Antibody Fv variants against a Ner winged helix-turn-helix protein

The surface covered by this antibody Fv consisted of two helical stretches and their adjoining loops, where alanine, leucine and tyrosine lay among several basic side chains and a glutamate. It belonged to a Ner winged helix-turn-helix DNA-binding domain-containing protein from Hyphomicrobiales. All structures and binding effects here were computed, not measured.

Target sequence: MHRARIADKAAKLRLDEINRIKARLNVAGLTLLAIDREYGLPRGTAGNTLQQANLAGERAIAAALKTRPHLLWRSRYHPDGQRRAPQPPENYQRPPNMEKRRLESSGTREAA

Starting Fv: VH: EVQLLESGGGLVQPGGSLRLSCAASGFTLSIGPTSWVRQAPGKGLEWVSSILDDGGDTYYADSVKGRFTISRDNSKNTLYLQMNSLRAEDTAVYYCARPRDPFILIARGMEVWGQGTTVTVSS VL: QAVLTQPASLSASPGASASLTCTLRSGISVGNFDIYWYQQKPGSPPQYLLRYYSDSIKQQGSGVPSRFSGSKDASANAGILLISGLQSEDEADYYCMIFQDFKWVFGGGTKLTVL

Co-folded model of the target and the binder:
Amino acid sequence: MHRARIADKAAKLRLDEINRIKARLNVAGLTLLAIDREYGLPRGTAGNTLQQANLAGERAIAAALKTRPHLLWRSRYHPDGQRRAPQPPENYQRPPNMEKRRLESSGTREAA
Amino acid sequence: EVQLLESGGGLVQPGGSLRLSCAASGFTLSIGPTSWVRQAPGKGLEWVSSILDDGGDTYYADSVKGRFTISRDNSKNTLYLQMNSLRAEDTAVYYCARPRDPFILIARGMEVWGQGTTVTVSS
Amino acid sequence: QAVLTQPASLSASPGASASLTCTLRSGISVGNFDIYWYQQKPGSPPQYLLRYYSDSIKQQGSGVPSRFSGSKDASANAGILLISGLQSEDEADYYCMIFQDFKWVFGGGTKLTVL
Repeated sequence: MHRARIADKAAKLRLDEINRIKARLNVAGLTLLAIDREYGLPRGTAGNTLQQANLAGERAIAAALKTRPHLLWRSRYHPDGQRRAPQPPENYQRPPNMEKRRLESSGTREAA
Repeated sequence: EVQLLESGGGLVQPGGSLRLSCAASGFTLSIGPTSWVRQAPGKGLEWVSSILDDGGDTYYADSVKGRFTISRDNSKNTLYLQMNSLRAEDTAVYYCARPRDPFILIARGMEVWGQGTTVTVSS
Repeated sequence: QAVLTQPASLSASPGASASLTCTLRSGISVGNFDIYWYQQKPGSPPQYLLRYYSDSIKQQGSGVPSRFSGSKDASANAGILLISGLQSEDEADYYCMIFQDFKWVFGGGTKLTVL
């Protein structure tokens, strides 16, 4: 229970980051592919950066939104602006869906 | 209309210091990147330094890293380039340059250029 | 290993076309970059001409004649500035530029002579 509750809070924070960044991109009229193009990144880099830690993508998205990476990703940066080193391992994986995560944590596989 | 005006150039001895200014009008410098570009006599363009957005991330060419410092005073809408430990090879016309459209949130190169200010480093 | 390489000079006749190349070094792909082009006449600052990423994603500079156009040659890993219908006032230095890893990189420039 306590371990699952802590993990759900961490996953929710990362999902909230993604949603806020997507909303800001939408308001600014920016696409993730446009960011790749304008910052000279391989196609798909900015999109992958929403899901997983990627220094080049983080710098590009923050620059495009006229802000700093630590203001976008509290999960990846300390409040003083330094990038976490090492990154928590979960930051290199897509954050789990919160509803799916609760179902998996409850262990309702079946009582066959 | 977006306008940029450089000043602060002059004659200086090797090892000396100068501070260049780039005064902006028609837009706010904290919106979008602004850069210094130099051109030595008879030579091509060389990017020197950039300051990005209101967060103040700064970048430098290897040739000036550790000697030059880019900064911005938002209250004066002015970009600065502090140049220390000057060398003869720093002799150039120094331009400031930036994107034209302040409403575009993506870097769009150097569409607006100042007239330049001349720095001569000579004994 | 210059990041961008341009020929030092090019000559062409009035009314002809000039094709100015900007070759990226190995290890980076022209397909990933906006290629910016600048014109500079003696005693003046550079002037923005255009940027080219693809035929659907490009921008002409304000007041720049449509006879200036950009393209890319992927097999040569190069950006191209095409100037058609050359006029005497097109005699100038031309620079390409890219944005790589938060640094602007210029090519060495091409002096275009119209004679």

Numbering is sequential along each chain, with no antibody scheme applied. Initially, the light chain covered target Arg37 through Gly40, Arg59 and Ala63, while the heavy chain reached target Leu30, Glu38, Ala64 and Lys66. Each mutant was built on and compared with the template, meaning the best design so far.

1. Heavy-chain p.Ala107Met lengthened a CDR-H3 residue that only grazed target Glu38 and Tyr39. Predicted binding showed essentially no change, and the template was kept. The methionine settled against target Tyr39, but that extra contact apparently added little.

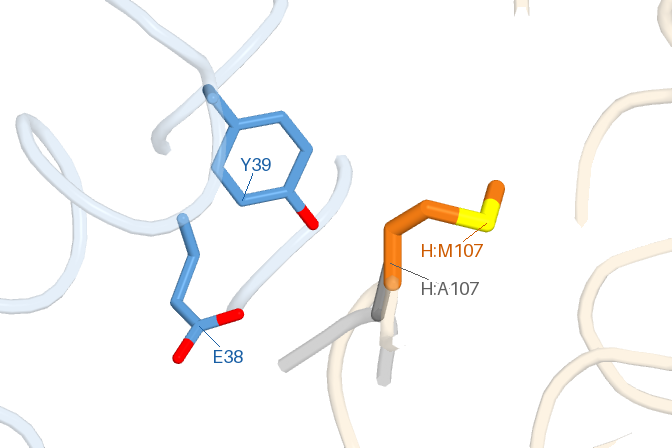
Heavy-chain p.Ala107Met beside target Glu38 and Tyr39, with the old side chain gray, the new one orange and target residues blue. In every panel, a dashed line is a polar contact in that particular model; the discussion ignores those that don't recur across predictions.

2. Light-chain p.Phe33Tyr added a hydroxyl to the CDR-L1 ring resting on target Gly40. In predicted binding, it was a large step backward from the template. No reliable pose emerged, so contacts could not explain the loss. The hydroxyl may have been hard to accommodate among these particular neighbours.

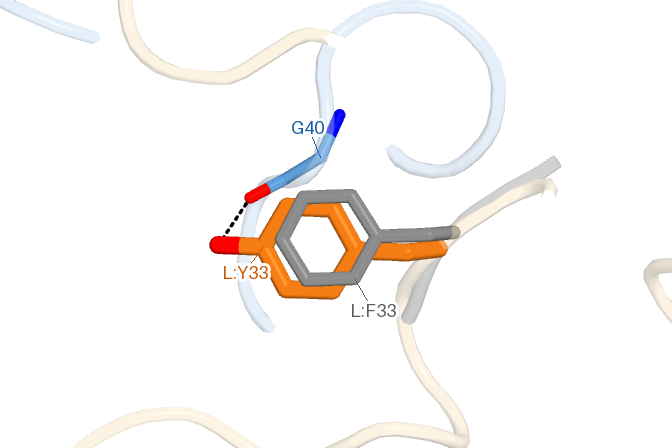
Light-chain p.Phe33Tyr beside target Gly40.

3. Heavy-chain p.Phe103Gly removed a CDR-H3 ring that had no lasting contact with the target. Set against the template, its modelled binding was superior, and it became the new template. The glycine made no stable contact either, so the benefit was probably indirect: less bulk or more backbone freedom may have helped the loop settle.

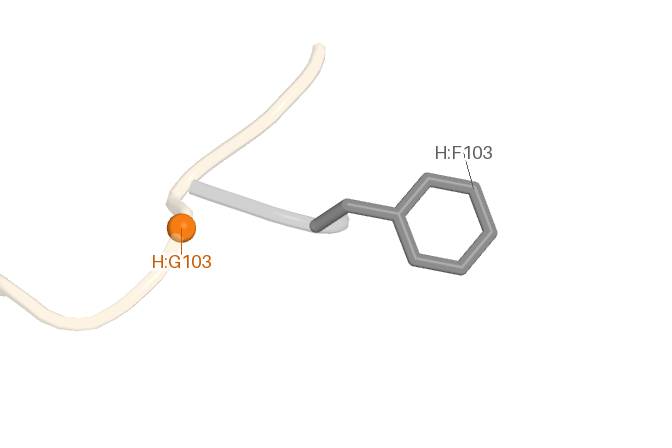
Heavy-chain p.Phe103Gly, with the old binder laid onto the new pose and no target residue near enough to draw.

4. Heavy-chain p.Asp54Ser + p.Ile104Ser + light-chain p.Phe33Leu changed two residues touching target Lys66, the second through a backbone hydrogen bond, and the ring on target Gly40. This mutant was predicted to grip far more loosely than the template. Heavy-chain Ser54 only brushed target Lys66 and heavy-chain Ser104 lost contact, while the leucine still lay on target Gly40. Weaker contact around the lysine or the loss of a flat ring could have been responsible.

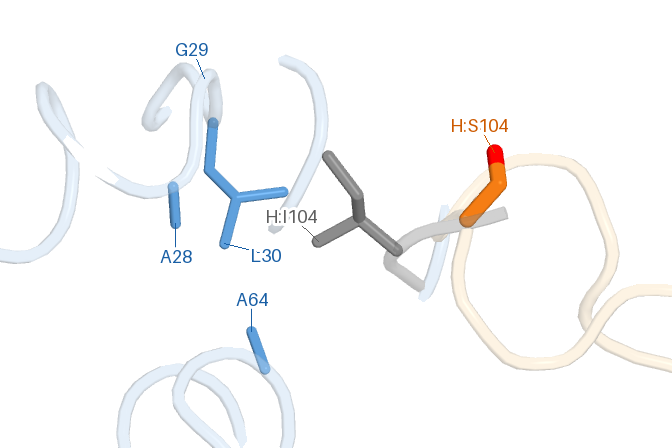
Heavy-chain p.Ile104Ser with target Ala28, Gly29, Leu30 and Ala64.

5. Light-chain p.Phe102Glu put an acid in place of the CDR-L3 ring lying against target Tyr39, Arg59 and Ala63. The prediction classed it as strongly affinity-lowering, and it was dropped. The complex could not be modelled with confidence. Although glutamate could in principle pair with the arginine, this patch probably needed a broad nonpolar partner.

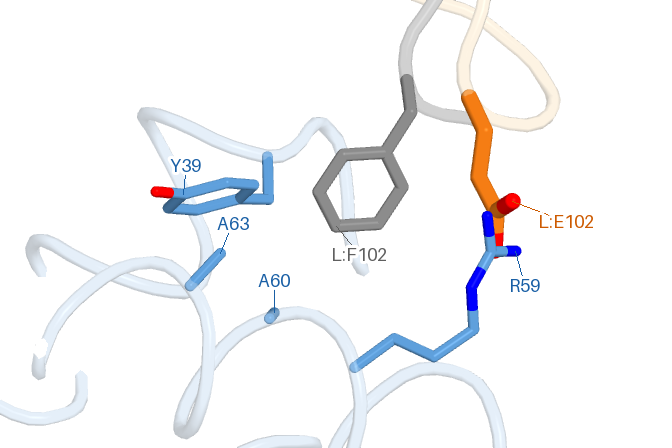
Light-chain p.Phe102Glu laid onto the earlier design's pose, with target Tyr39, Arg59, Ala60 and Ala63.

6. Heavy-chain p.Ile31Ser + light-chain p.Phe33Tyr + p.Asp34Phe altered a CDR-H1 residue without stable contact, the ring on target Gly40, and an aspartate near the like charge of target Glu38. With these edits, the target was expected to be held more tightly, and the mutant became the template. Light-chain Phe34 lay against target Arg37 and Glu38, the tyrosine stayed on target Gly40, and the serine grazed target Lys66. Light-chain Arg51 gained a salt bridge to target Glu38, and heavy-chain Ile104 and Ile106 reached target Ala28 and Ala63, respectively. Trading charge repulsion for packing was a plausible cause, since the tyrosine alone had fared badly in mutant 2, but the phenylalanine was never tested separately.

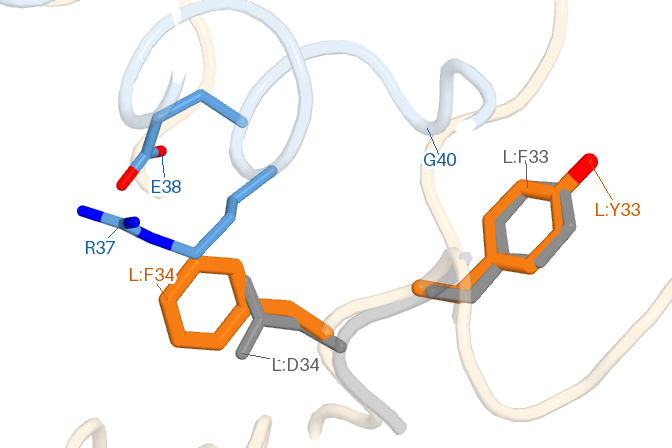
Light-chain p.Asp34Phe + p.Phe33Tyr with target Arg37, Glu38 and Gly40.

7. Light-chain p.Asn32Met + p.Tyr53Gln + p.Ile57Gln replaced a CDR-L1 contact with target Leu41 and two CDR-L2 contacts with target Arg37. The computed change in binding was a large decrease, so the template stood. There was no dependable pose to inspect. Two polar glutamines may have supported the arginine's aliphatic stem poorly, though the methionine could also have contributed.

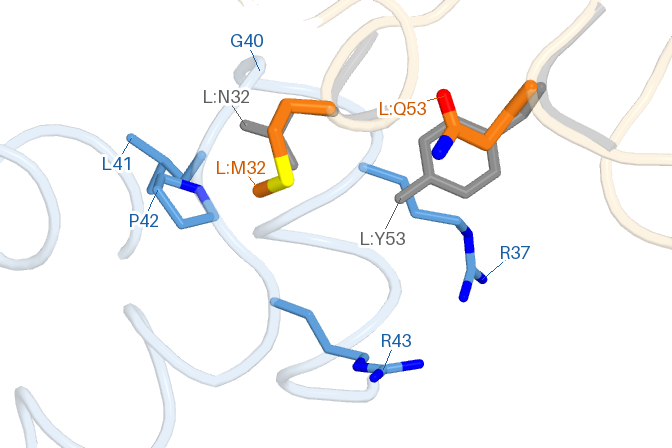
Light-chain p.Asn32Met + p.Tyr53Gln laid onto the earlier design's pose, with target Arg37 and Gly40 through Arg43.

8. Heavy-chain p.Leu52Met + p.Leu105Gly + light-chain p.Tyr36Ser changed, respectively, a faint contact with target Ala63, firmer packing against target Leu30 and Glu38, and a faint contact with that glutamate. Predicted binding neither gained nor lost, and the template was retained. None of the new residues kept a stable contact, and packing on target Ala28, Ala60 and Ala63 diminished. However, heavy-chain Ile104 and Ile106 picked up target Glu38 and Tyr39, suggesting that CDR-H3 compensated by rearranging.

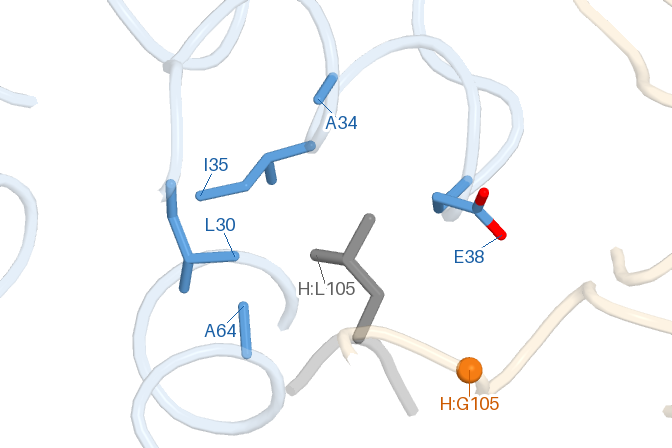
Heavy-chain p.Leu105Gly with target Leu30, Ala34, Ile35, Glu38 and Ala64.

9. Heavy-chain p.Pro33Ser replaced a CDR-H1 proline that made no consistent target contact. Its modelled binding was indistinguishable from the template's, and the edit was left behind. The serine also stayed clear of the target, and the proline's rigidity seemed dispensable.

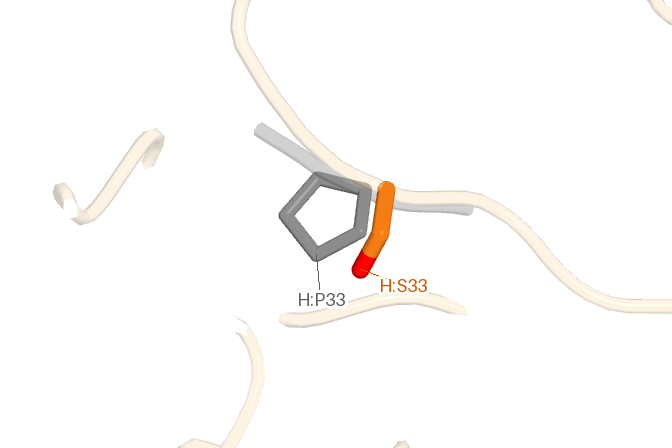
Heavy-chain p.Pro33Ser, with no target residue close enough to show.

10. Heavy-chain p.Tyr59Val + light-chain p.Tyr33His + p.Phe34Arg exchanged three rings: one skimming target Arg59, one on target Gly40, and one against target Arg37 and Glu38. The predicted grip was much looser than the template's. The valine made no lasting contact, while the histidine remained on target Gly40. Light-chain Arg34 formed a salt bridge with target Glu38 but sat near the positive target Arg37, and light-chain Arg51 lost its own bridge. The mutant thus appeared to swap one ion pair for another while adding repulsion, although the other edits may have shared the blame.

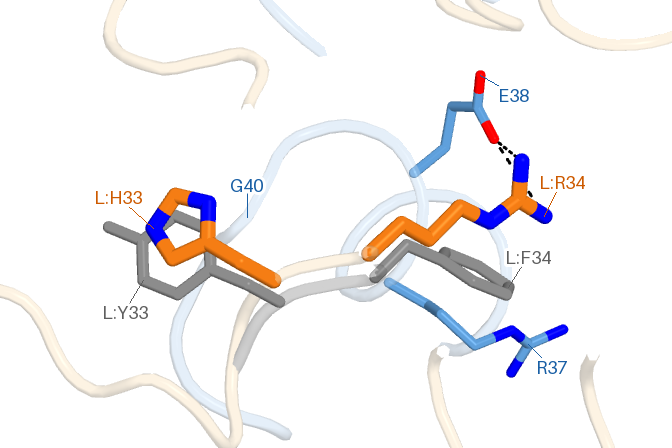
Light-chain p.Phe34Arg + p.Tyr33His with target Arg37, Glu38 and Gly40.

11. Heavy-chain p.Ser31Tyr + p.Leu105Arg + light-chain p.Tyr33Ser changed a residue grazing target Lys66, the leucine on target Leu30 and Glu38, and the ring on target Gly40. The combination was computed to lower affinity and was set aside. Neither the new tyrosine nor the new serine held a contact, and the arginine lay against the like-charged target Lys66. Heavy-chain Asp57 lost its salt bridge to target Arg68, and heavy-chain Ile104 lost packing while Ile106 on that chain gained some. Repulsion and the uncovered glycine were both plausible costs.

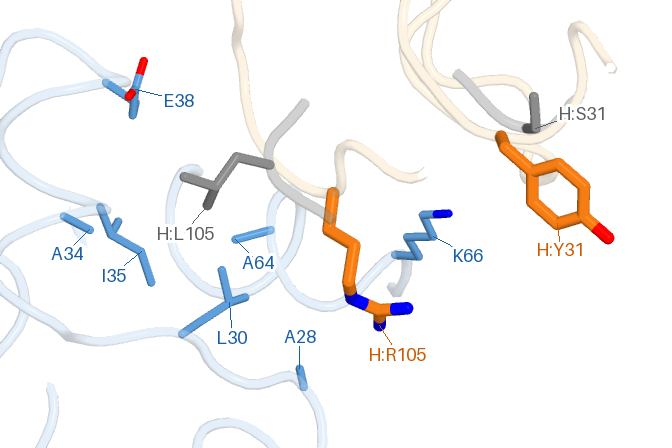
Heavy-chain p.Leu105Arg + p.Ser31Tyr with target residues including Leu30, Glu38 and Lys66.

12. Heavy-chain p.Ile104Tyr + light-chain p.Asn32Ser + p.Arg51Lys altered packing on target Ala28 and Leu30, a contact with target Leu41, and the framework salt bridge to target Glu38. The target was expected to be held more weakly, so the template remained. The tyrosine met target Leu30 and Lys66, but the serine only skimmed the region around target Leu41, and the lysine scarcely reached target Glu38. Keeping the positive charge had not preserved the bridge, which may explain part of the loss.

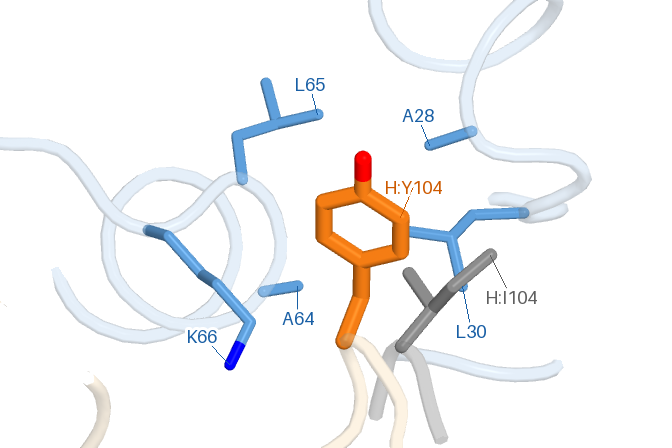
Heavy-chain p.Ile104Tyr with target Ala28, Leu30, Ala64, Leu65 and Lys66.

13. Heavy-chain p.Gly103Pro + p.Ala107Pro + light-chain p.Phe34Tyr replaced a glycine just touching target Lys66, an alanine on target Glu38, and the ring on target Arg37 and Glu38. Predicted binding decreased, and the edits were not kept. The tyrosine retained both contacts, heavy-chain Pro107 met target Glu38 and Tyr39, and heavy-chain Arg108 gained a salt bridge to that glutamate. Heavy-chain Pro103 had no stable contact, however, and CDR-H3 lost packing on target Ala28, Leu30 and Ala63. Two prolines may have constrained the loop unfavorably.

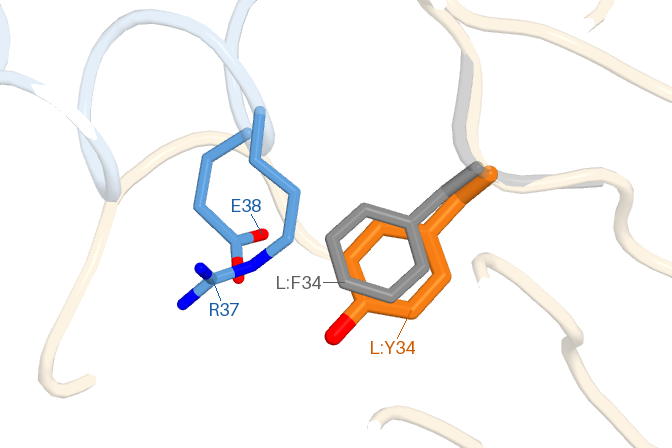
Light-chain p.Phe34Tyr with target Arg37 and Glu38.

14. Heavy-chain p.Leu105Val + p.Ile106Tyr + p.Ala107Arg rewrote a CDR-H3 stretch that covered target Leu30, Glu38 and Ala63. In modelled binding, this was neither an advance nor a setback, and the template stayed. The valine brushed target Ala64 and Lys66, the arginine found no steady partner, and heavy-chain Ile104 lost its packing. The tyrosine took over target Leu30 and Glu38, perhaps offsetting those losses.

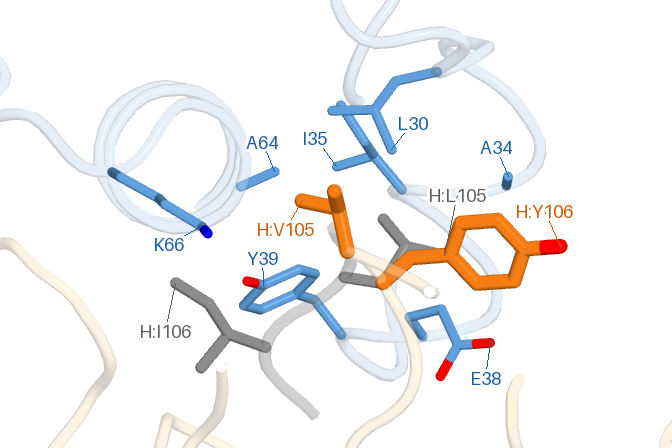
Heavy-chain p.Leu105Val + p.Ile106Tyr with target residues including Leu30, Glu38, Ala64 and Lys66.

15. Light-chain p.Ile57Val trimmed one carbon from a side chain resting on target Arg37. Compared with the template, its predicted binding was about equal, and it was not carried forward. Valine kept the contact, so a smaller branched hydrophobic residue appeared sufficient.

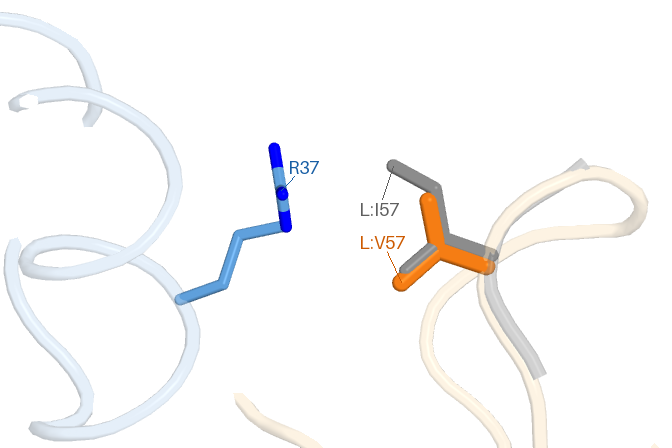
Light-chain p.Ile57Val beside target Arg37.

16. Light-chain p.Tyr33Trp enlarged the ring over target Gly40. The Fv was predicted to grip far more loosely than the template. Tryptophan still covered the glycine, but light-chain Asn32 lost target Leu41, and heavy-chain Ile104 and Ile106 lost target Ala28 and Ala63. The bulkier ring probably shifted how the whole Fv sat.

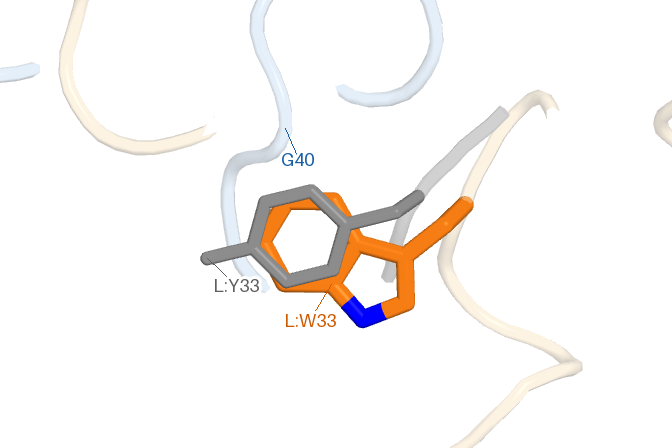
Light-chain p.Tyr33Trp beside target Gly40.

The best design overall was mutant 6, carrying heavy-chain p.Ile31Ser + p.Phe103Gly + light-chain p.Phe33Tyr + p.Asp34Phe. Its predicted binding was far better than the starting Fv's, with moderate confidence in the modelled interface.

Final Fv: VH: EVQLLESGGGLVQPGGSLRLSCAASGFTLSSGPTSWVRQAPGKGLEWVSSILDDGGDTYYADSVKGRFTISRDNSKNTLYLQMNSLRAEDTAVYYCARPRDPGILIARGMEVWGQGTTVTVSS VL: QAVLTQPASLSASPGASASLTCTLRSGISVGNYFIYWYQQKPGSPPQYLLRYYSDSIKQQGSGVPSRFSGSKDASANAGILLISGLQSEDEADYYCMIFQDFKWVFGGGTKLTVL

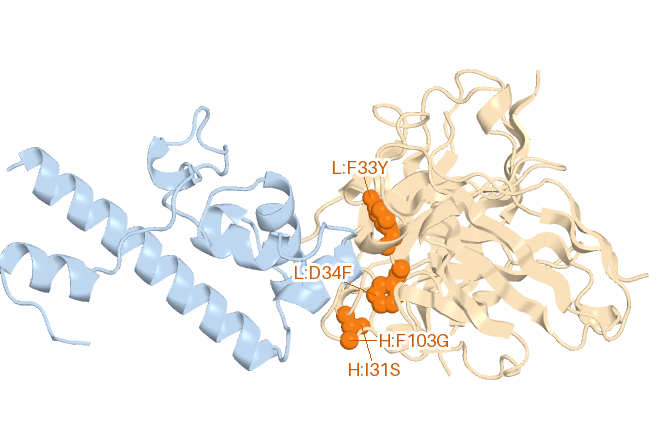
The final complex, with the target pale blue, the binder pale orange and side chains differing from the start as orange spheres.

Against this target, the predictions favored a largely aromatic light-chain surface. Light-chain Phe102 covered target Tyr39, Arg59, Ala60 and Ala63, with light-chain Phe99 also on the tyrosine. Light-chain Phe34, Tyr53 and either isoleucine or valine at 57 surrounded target Arg37. Over target Gly40, light-chain position 33 did best with a six-membered ring, though tyrosine was favored only alongside light-chain Phe34 and heavy-chain Ser31.

The favored design also matched charges, pairing light-chain Arg51 and Asp101 with target Glu38 and Arg59, and heavy-chain Asp53 and Asp57 with target Lys66 and Arg68, although none of those bridges was tested alone. In CDR-H3, the predictions preferred glycine at heavy-chain 103, followed by a nonpolar stretch in which positions 105 to 107 tolerated considerable change.

They disfavored glutamate at light-chain 102 and tryptophan at light-chain 33. Less directly, the combined edits argued against either charge at light-chain 34, glutamines around target Arg37, a positive residue beside target Lys66, and added prolines in CDR-H3.